# Shaping a nanobody against a thioesterase-like protein

The target is a fluoroacetyl-CoA-specific thioesterase-like domain-containing protein from Actinomycetes. The site consists mainly of beta strands and their neighbouring loops.

Target sequence: MKPSTTELSCTVRHRVADRDTAAHWGNDLPVLATPVLLWLGETTAMRAVEEHLEDGEMTVGVSHDSAHLAPTPQGREVRISARLVERRGRRLVFEVAAYDDWELVFQGRHTRAVVRRDDFVELVRGKSEAAAGVTP

Starting nanobody: QVQLQESGGGLVQPGGSLRLSCAASGLDFKYSVMSWYRQAPGKERELVATTGSFSSFAQYADSVKGRFTISRDNAKNTVSLQMNSLKPEDTAVYYCNLRRSSYVGRTDYWGQGTQVTVSS

Computed backbone of the complex, before any changes:
């Protein structure tokens, strides 16, 4: 990964669609589901560093420490922001927040790791092949 | 008991600056939302600035953007409002708010307020 500028950030606007609601996540409510916010936080963080990755690099999700603070109705917009706040080796820590038109509805930290795409693909392939007769 | 104590209000000339502070005690404040509201005479209380645990994602009322900065010190459980380029229309009582939310409930705590007066 290229040298950090500590100001790598991104904001994404997202309108809550039917497939984003708790109804598609098992709760039958027309409000933005928590897993969708986690997903949007990850993709926003990926965008924040995209242009600073070197050829053959990618990031993979590691962890979340966050809270969904308030519901957002279907059809309404959320604004998701992510900012790189810590870089330790291949580990990237992002602050993530989301607002709707009324309030802060999501906040926390998300950790990603910089990996070489080819190494990661080979790790996954090796695991798939191990199911055919190789044990750890 | 949760207690919020504002300080830093006063009288200031137009174009001047003030820094408000709010100390919170009595709870674990992880994931709390801290805000400043204001209420001018004869008007309803309005949101001025709000922040979660990360000040970099604070939001501001349009009327104060670029002039006010909210900041939060989680170790001291304090939130501050730096107010620059003050105008007479900023005259109000300023209230600190702490909101604890979970998906199943919400509790708001309010300070007693601190007066800010901007006049020549």
């Amino acid at each position: 990964m290229k040298p950090s500028t500590t100001e790598l950030s991104c904001t994404v606007r997202h309108r809550v669609a039917d497939r984003d609601t708790a109804a598609h996540w098992g709760n039958d409510l027309p409000v933005l589901a928590t897993p969708v916010l986690l997903w949007l936080g990850e993709t926003t963080a990926m965008r924040a560093v995209e242009e600073h990755l070197e050829d053959g690099e990618m990031t993979v999700g590691v962890s979340h420490d966050s809270a969904h603070l308030a519901p957002t109705p279907q059809g309404r917009e959320v604004r998701i922001s992510a900012r790189l706040v810590e870089r330790r080796g291949r580990r990237l820590v992002f602050e993530v927040a989301a607002y709707d038109d009324w309030e802060l509805v999501f906040q926390g930290r998300h950790t990603r790791a910089v990996v070489r795409r080819d190494d990661f693909v080979e790790l996954v392939r090796g695991k798939s092949e191990a199911a055919a007769g190789v044990t750890p | 008991q949760v207690q919020l104590q504002e300080s830093g209000g006063g009288l200031v000339q137009p174009g001047g600056s003030l820094r408000l502070s709010c100390a919170a005690s009595g709870l674990d404040f992880k994931y709390s939302v801290m805000s400043w509201y204001r209420q001018a005479p004869g008007k309803e209380r309005e949101l001025v600035a709000t922040t979660g645990s990360f000040s970099s994602f604070a939001q501001y009322a349009d009327s104060v953007k670029g002039r006010f900065t909210i900041s939060r010190d989680n170790a001291k459980n304090t939130v501050s409002l730096q107010m620059n380029s003050l105008k007479p229309e900023d005259t109000a009582v300023y209230y600190c708010n702490l909101r604890r939310s979970s998906y199943v409930g919400r509790t708001d705590y309010w300070g007693q307020g601190t007066q800010v007066t901007v006049s020549s």

Every structure here is predicted, and every verdict on binding is computed from those models rather than measured. Residues are numbered sequentially along each chain, without an antibody numbering scheme. Each design is made from and compared with the parent, the best design so far.

## Contacts across the binding loops

What happens when Y31L, F57I, R99L and Y103F are combined? The binder's Tyr31 hydrogen-bonds to target Asp65, Ser66 and Gln107, while its Phe57 covers target Ser81 to Arg83 and Glu95 to Ala97. Its Arg99 pairs with target Glu103, and its Tyr103 rests on target His68 and Pro71.

The design is predicted to bind worse. Binder Leu31 loses the hydrogen bonds, Ile57 covers only the Glu95 strand, and the salt bridges from positions 30 and 99 disappear. These losses probably outweigh the broader packing of binder Phe103.

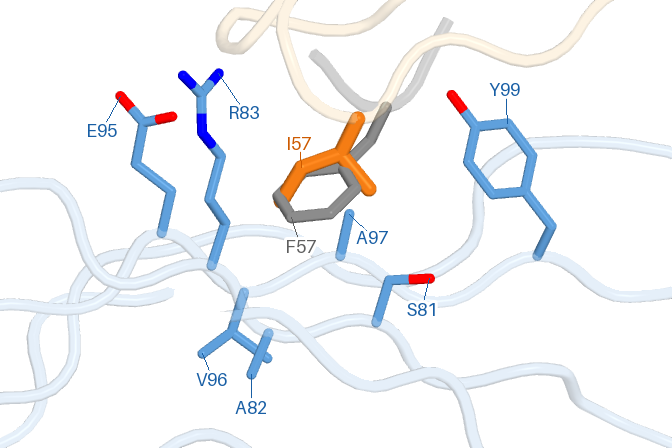
F57I near target Arg83, Glu95 and Ala97, with the old side chain gray, the new one orange and target residues blue. In every panel, a dashed line is a polar contact in that particular model; the discussion ignores those that don't recur across predictions.

What does Q59L do, where binder Gln59 lies against target Tyr99? It is predicted to be neutral, and the parent stays. Leucine meets the same tyrosine, suggesting that this contact does not need an amide.

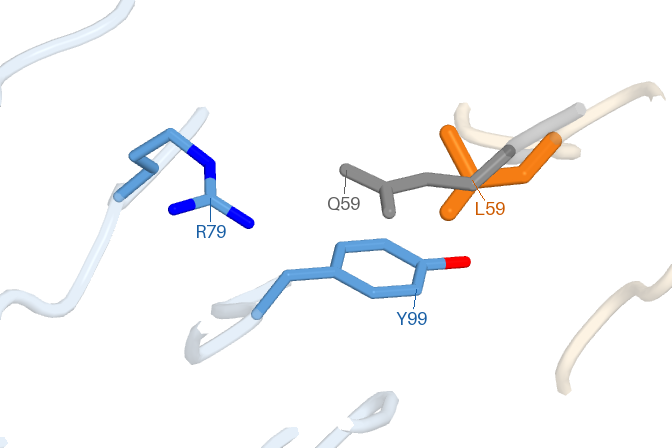
Q59L beside target Arg79 and Tyr99.

How do K30N, F54M, S56Q and R106S fare together? Binder Lys30 and Arg106 form salt bridges with target Asp65 and Glu103, respectively. Binder Phe54 contacts target Glu95, Gly108 and Arg109, and binder Ser56 hydrogen-bonds to target Arg83 and Glu95.

Computed binding goes down sharply, and no reliable pose emerges. Removing positive charges opposite acidic residues is a plausible cause, although no mutation is isolated.

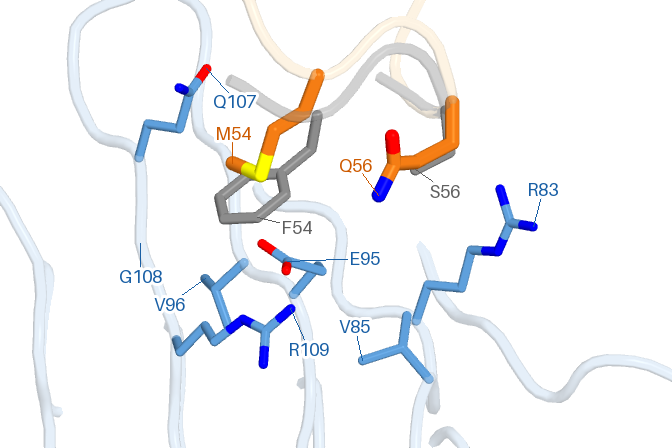
F54M and S56Q near target Arg83, Glu95 and Arg109.

## CDR2 and the target's strands

What follows from F57R, at the binder ring that spans target Ser81 to Arg83 and Glu95 to Ala97? The predicted effect is strongly negative, and the nanobody's placement becomes uncertain. A flexible, charged side chain probably replaces the flat ring poorly, especially beside the target's positive Arg83.

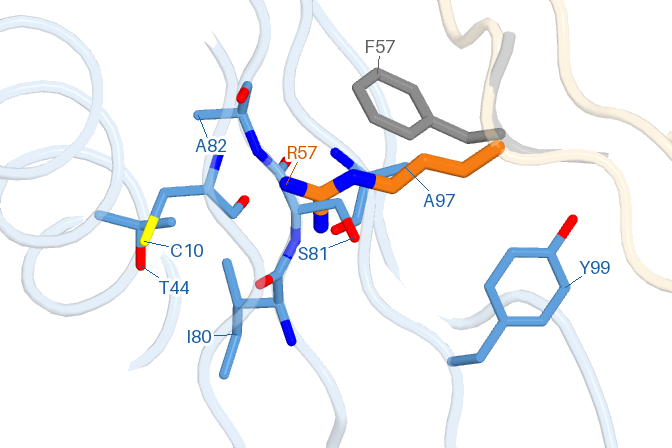
F57R laid onto the parent's pose, near target Ser81, Ala97 and Tyr99.

How does the interface respond to G52F? Binder Gly52 only grazes target Leu104 and Gln107. The mutation is predicted to be highly deleterious, leaving no dependable model of the complex. There may be no room for a ring, or the loop may need glycine's backbone freedom.

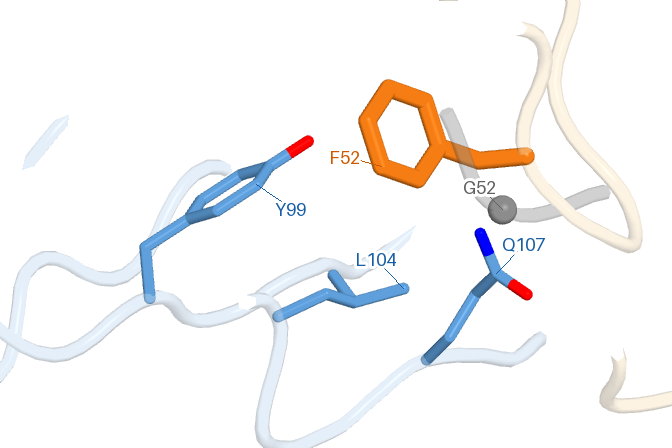
G52F near target Tyr99, Leu104 and Gln107.

What about Y31F, G52R, S53Y and R106K? In the parent, Tyr31 hydrogen-bonds to target Asp65, Gly52 lies near target Leu104, Ser53 bonds through its backbone to target Gln107, and Arg106 pairs with target Glu103.

This design underperforms badly in silico, with no trustworthy contacts to inspect. Bulk at binder position 52 is again a suspect, but the other mutations may contribute.

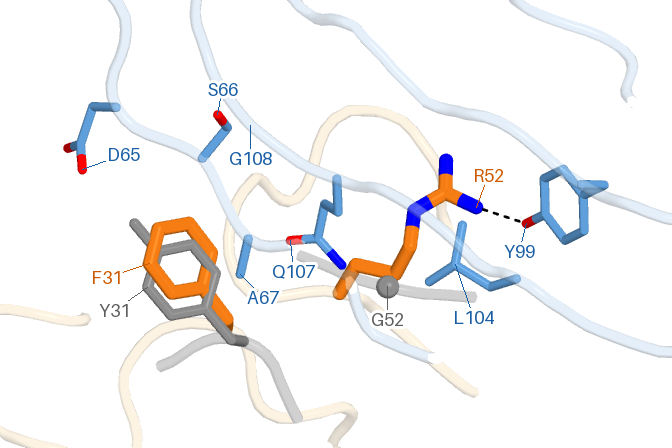
Y31F and G52R with target Asp65, Leu104 and Gln107.

Where do T50K, G52K, F57S and R99G lead? Binder Thr50 and Gly52 brush target Tyr99 and Leu104, respectively, while binder Phe57 covers the strands and Arg99 pairs with target Glu103.

Predicted binding is far worse, and the pose is unresolved. The result fits the earlier single mutations at binder positions 52 and 57, each damaging in silico.

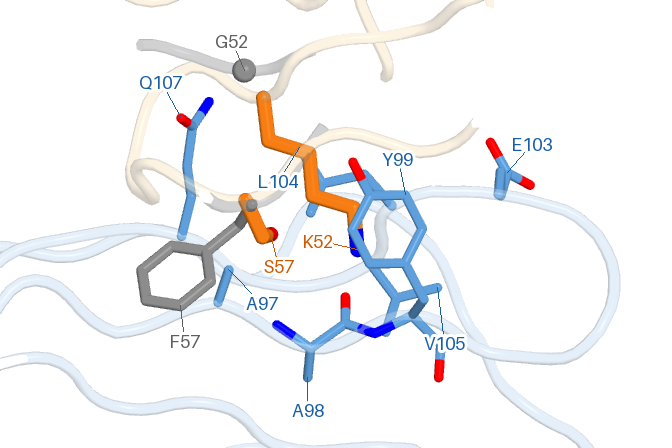
F57S and G52K laid onto the parent's pose, near target Ala97, Tyr99 and Leu104.

## CDR3 and its neighbouring loops

What is the effect of Y103L, where binder Tyr103 sits against target His68 and Pro71? It is predicted to be beneficial, and this design becomes the parent. Leucine keeps those contacts and adds target Ala70, although binder Tyr31 stops packing against target Gln107. A compact, branched hydrophobic side chain may fit this largely nonpolar patch more closely.

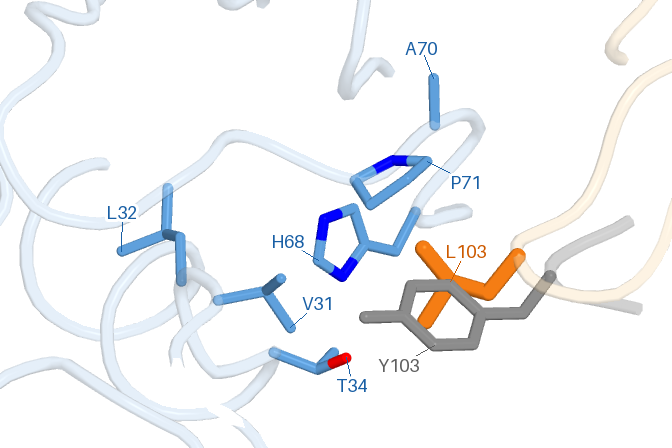
Y103L beside target His68, Ala70 and Pro71.

How do Y31W, T50I, F54H and R99Y compare with this parent? Binder Tyr31 bonds to target Asp65 and Ser66, and binder Phe54 covers target Glu95 and Gln107 to Arg109. Binder Thr50 and Arg99 only skim target Tyr99 and Glu103, respectively, in this model.

Computed binding falls steeply. In the binder, Trp31 packs broadly but lacks tyrosine's side-chain hydrogen bonds, His54 retains only target Glu95, and Ile50 and Tyr99 offer little. Binder Leu103 also leaves target His68. New hydrogen bonds from binder Ser101 and Ser102 apparently cannot compensate.

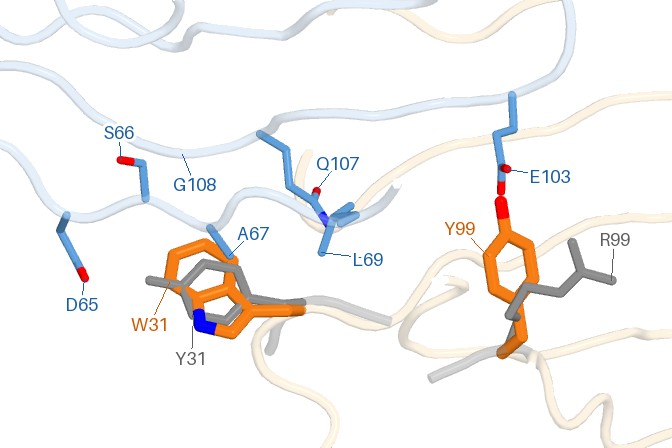
Y31W and R99Y with target Asp65, Ser66 and Glu103.

## CDR2 and CDR1 around Glu95 and Gln107

What comes of F54Y, S56P, A58S and S102R? Binder Phe54 lies over target Glu95 and Gln107 to Arg109, and binder Ser56 bonds to target Arg83. Binder Ala58 lightly touches target Tyr99, as binder Ser102 does target His68 and Leu69.

The design is predicted to bind much worse and cannot be placed with confidence. Proline removes a hydroxyl and restricts the backbone, which could disturb CDR2, but its share of the effect is unknown.

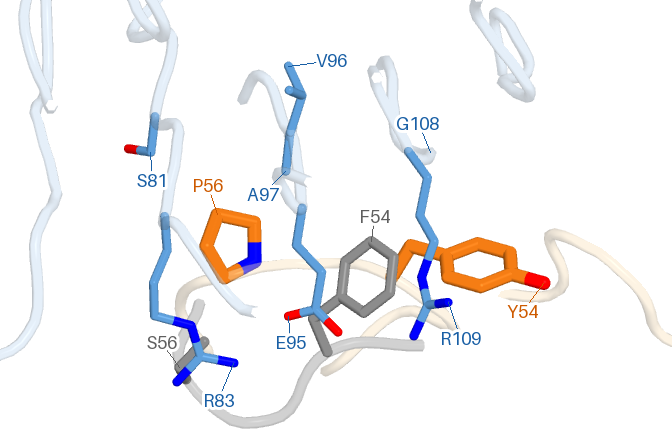
F54Y and S56P near target Arg83, Glu95 and Arg109.

What does F54T do alone, replacing the binder ring over target Glu95 and Gln107 to Arg109? The predicted effect is negative. Threonine packs against and hydrogen-bonds to Glu95, and binder Ser53 gains a bond to Gln107. The ring's wider coverage seems to be worth more in this setting.

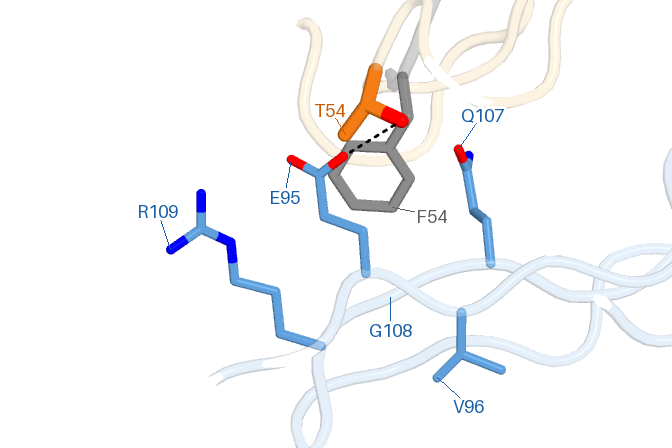
F54T with target Glu95, Gln107, Gly108 and Arg109.

How does S32Y fare, given that binder Ser32 just reaches target Gln107? It underperforms by a wide margin in silico. The new tyrosine finds no stable partner, and neighbouring Tyr31 loses its hydrogen bonds to target Asp65 and Gln107 and its packing on Ser66. The added bulk probably displaces CDR1, outweighing contacts gained by binder Val33 and Ser53.

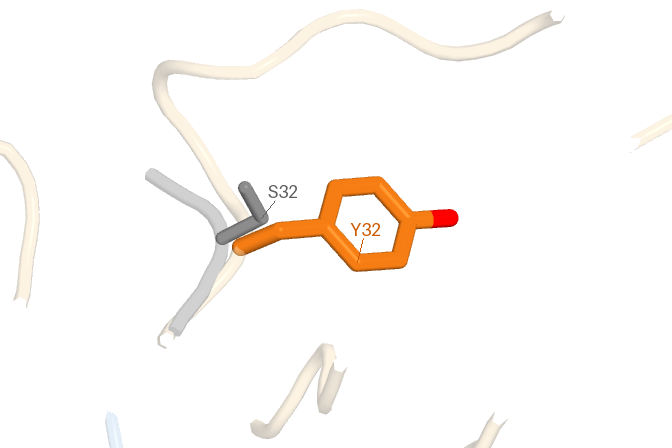
S32Y, with no target residue close enough to draw.

What happens with F54T, S55T, R100L and G105S together? Binder Phe54 covers target Glu95 and Gln107 to Arg109, whereas binder Ser55, Arg100 and Gly105 make no lasting contact.

Computed binding goes up, and all four mutations pass into the new parent. Thr54 packs against target Glu95 and Gln107, bonds through its backbone to Gln107, and hydrogen-bonds to the backbone of Gly108. Binder Thr55 grazes Glu95, while Leu100 and Ser105 stay off the target. Binder Ser56 and Ser101 gain hydrogen bonds to target Glu95 and Leu69, respectively, though binder Phe57 loses some packing.

Since F54T alone is predicted to be deleterious, one or more of its companions must matter, perhaps by adjusting how the loops sit.

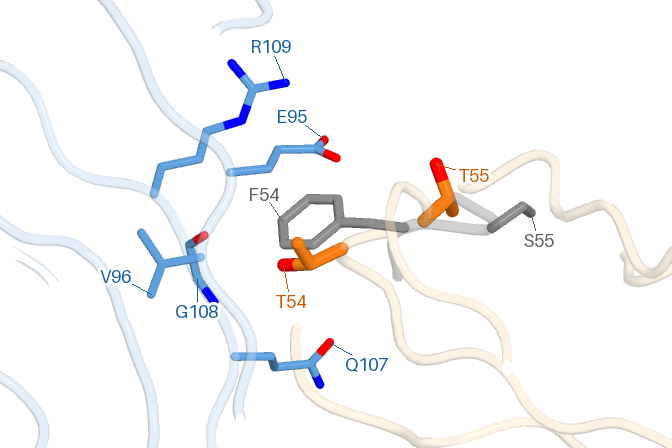
F54T and S55T near target Glu95, Gln107 and Gly108.

## The centre and rim of the interface

What do V33L, G52A, T54G and L103Y do in combination? Binder Val33 and Gly52 sit just within reach of target Leu104 and Gln107. Binder Thr54 bonds to target Gln107 and Gly108, and binder Leu103 rests on target His68, Ala70 and Pro71.

The combination is predicted to be severely deleterious, with no convincing pose. It reverses Y103L, removes the threonine side chain and enlarges position 52, any of which might contribute.

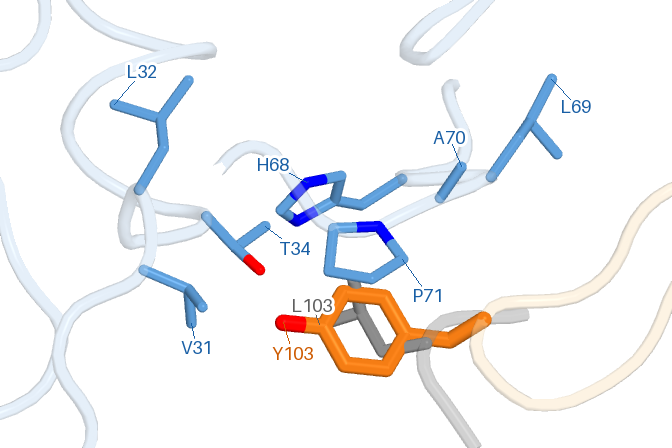
L103Y beside target His68, Ala70 and Pro71.

Does D28N change anything, when binder Asp28 has no consistent target partner? Computed binding is about the same, so the parent is kept. Asparagine also stays clear of the target, which probably explains why losing the charge matters little.

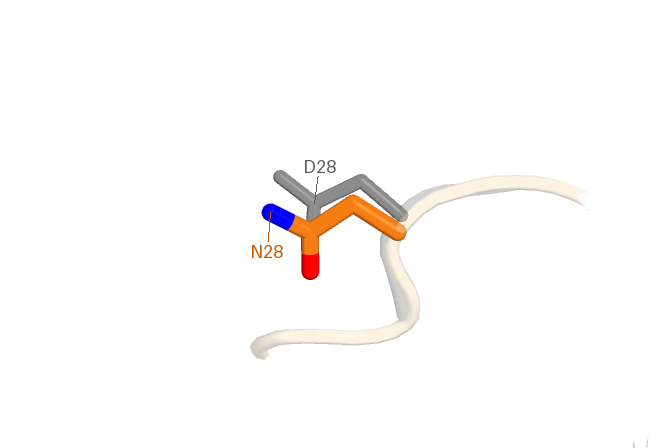
D28N, with no target residue near enough to show.

## What the target favors

The best design carries F54T, S55T, R100L, Y103L and G105S. It is predicted to bind far better than the starting nanobody, with moderate confidence in the modelled interface.

Final sequence: QVQLQESGGGLVQPGGSLRLSCAASGLDFKYSVMSWYRQAPGKERELVATTGSTTSFAQYADSVKGRFTISRDNAKNTVSLQMNSLKPEDTAVYYCNLRLSSLVSRTDYWGQGTQVTVSS

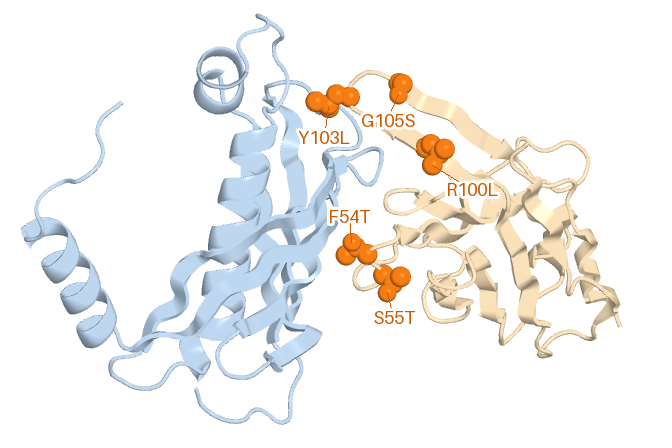
The final complex, with the target pale blue, the binder pale orange and side chains that differ from the start as orange spheres.

The predictions favor a binder with an aromatic Phe57 across the target's strands and a compact, hydrophobic Leu103 against target His68, Ala70 and Pro71. Binder Tyr31, Ser53 and Ser56 supply hydrogen bonds to target Asp65, Gln107 and Glu95, respectively. The best model also keeps binder Lys30 opposite Asp65, and Arg99 and Arg106 opposite target Glu103, although these charges are never tested singly.

Binder position 54 depends on context: threonine is favored with its accompanying mutations, but trails phenylalanine without them. D28N and Q59L appear tolerated. The predictions argue against bulky residues at binder positions 32 and 52, against arginine at 57, and against changes that disturb the hydrogen bonds of Tyr31.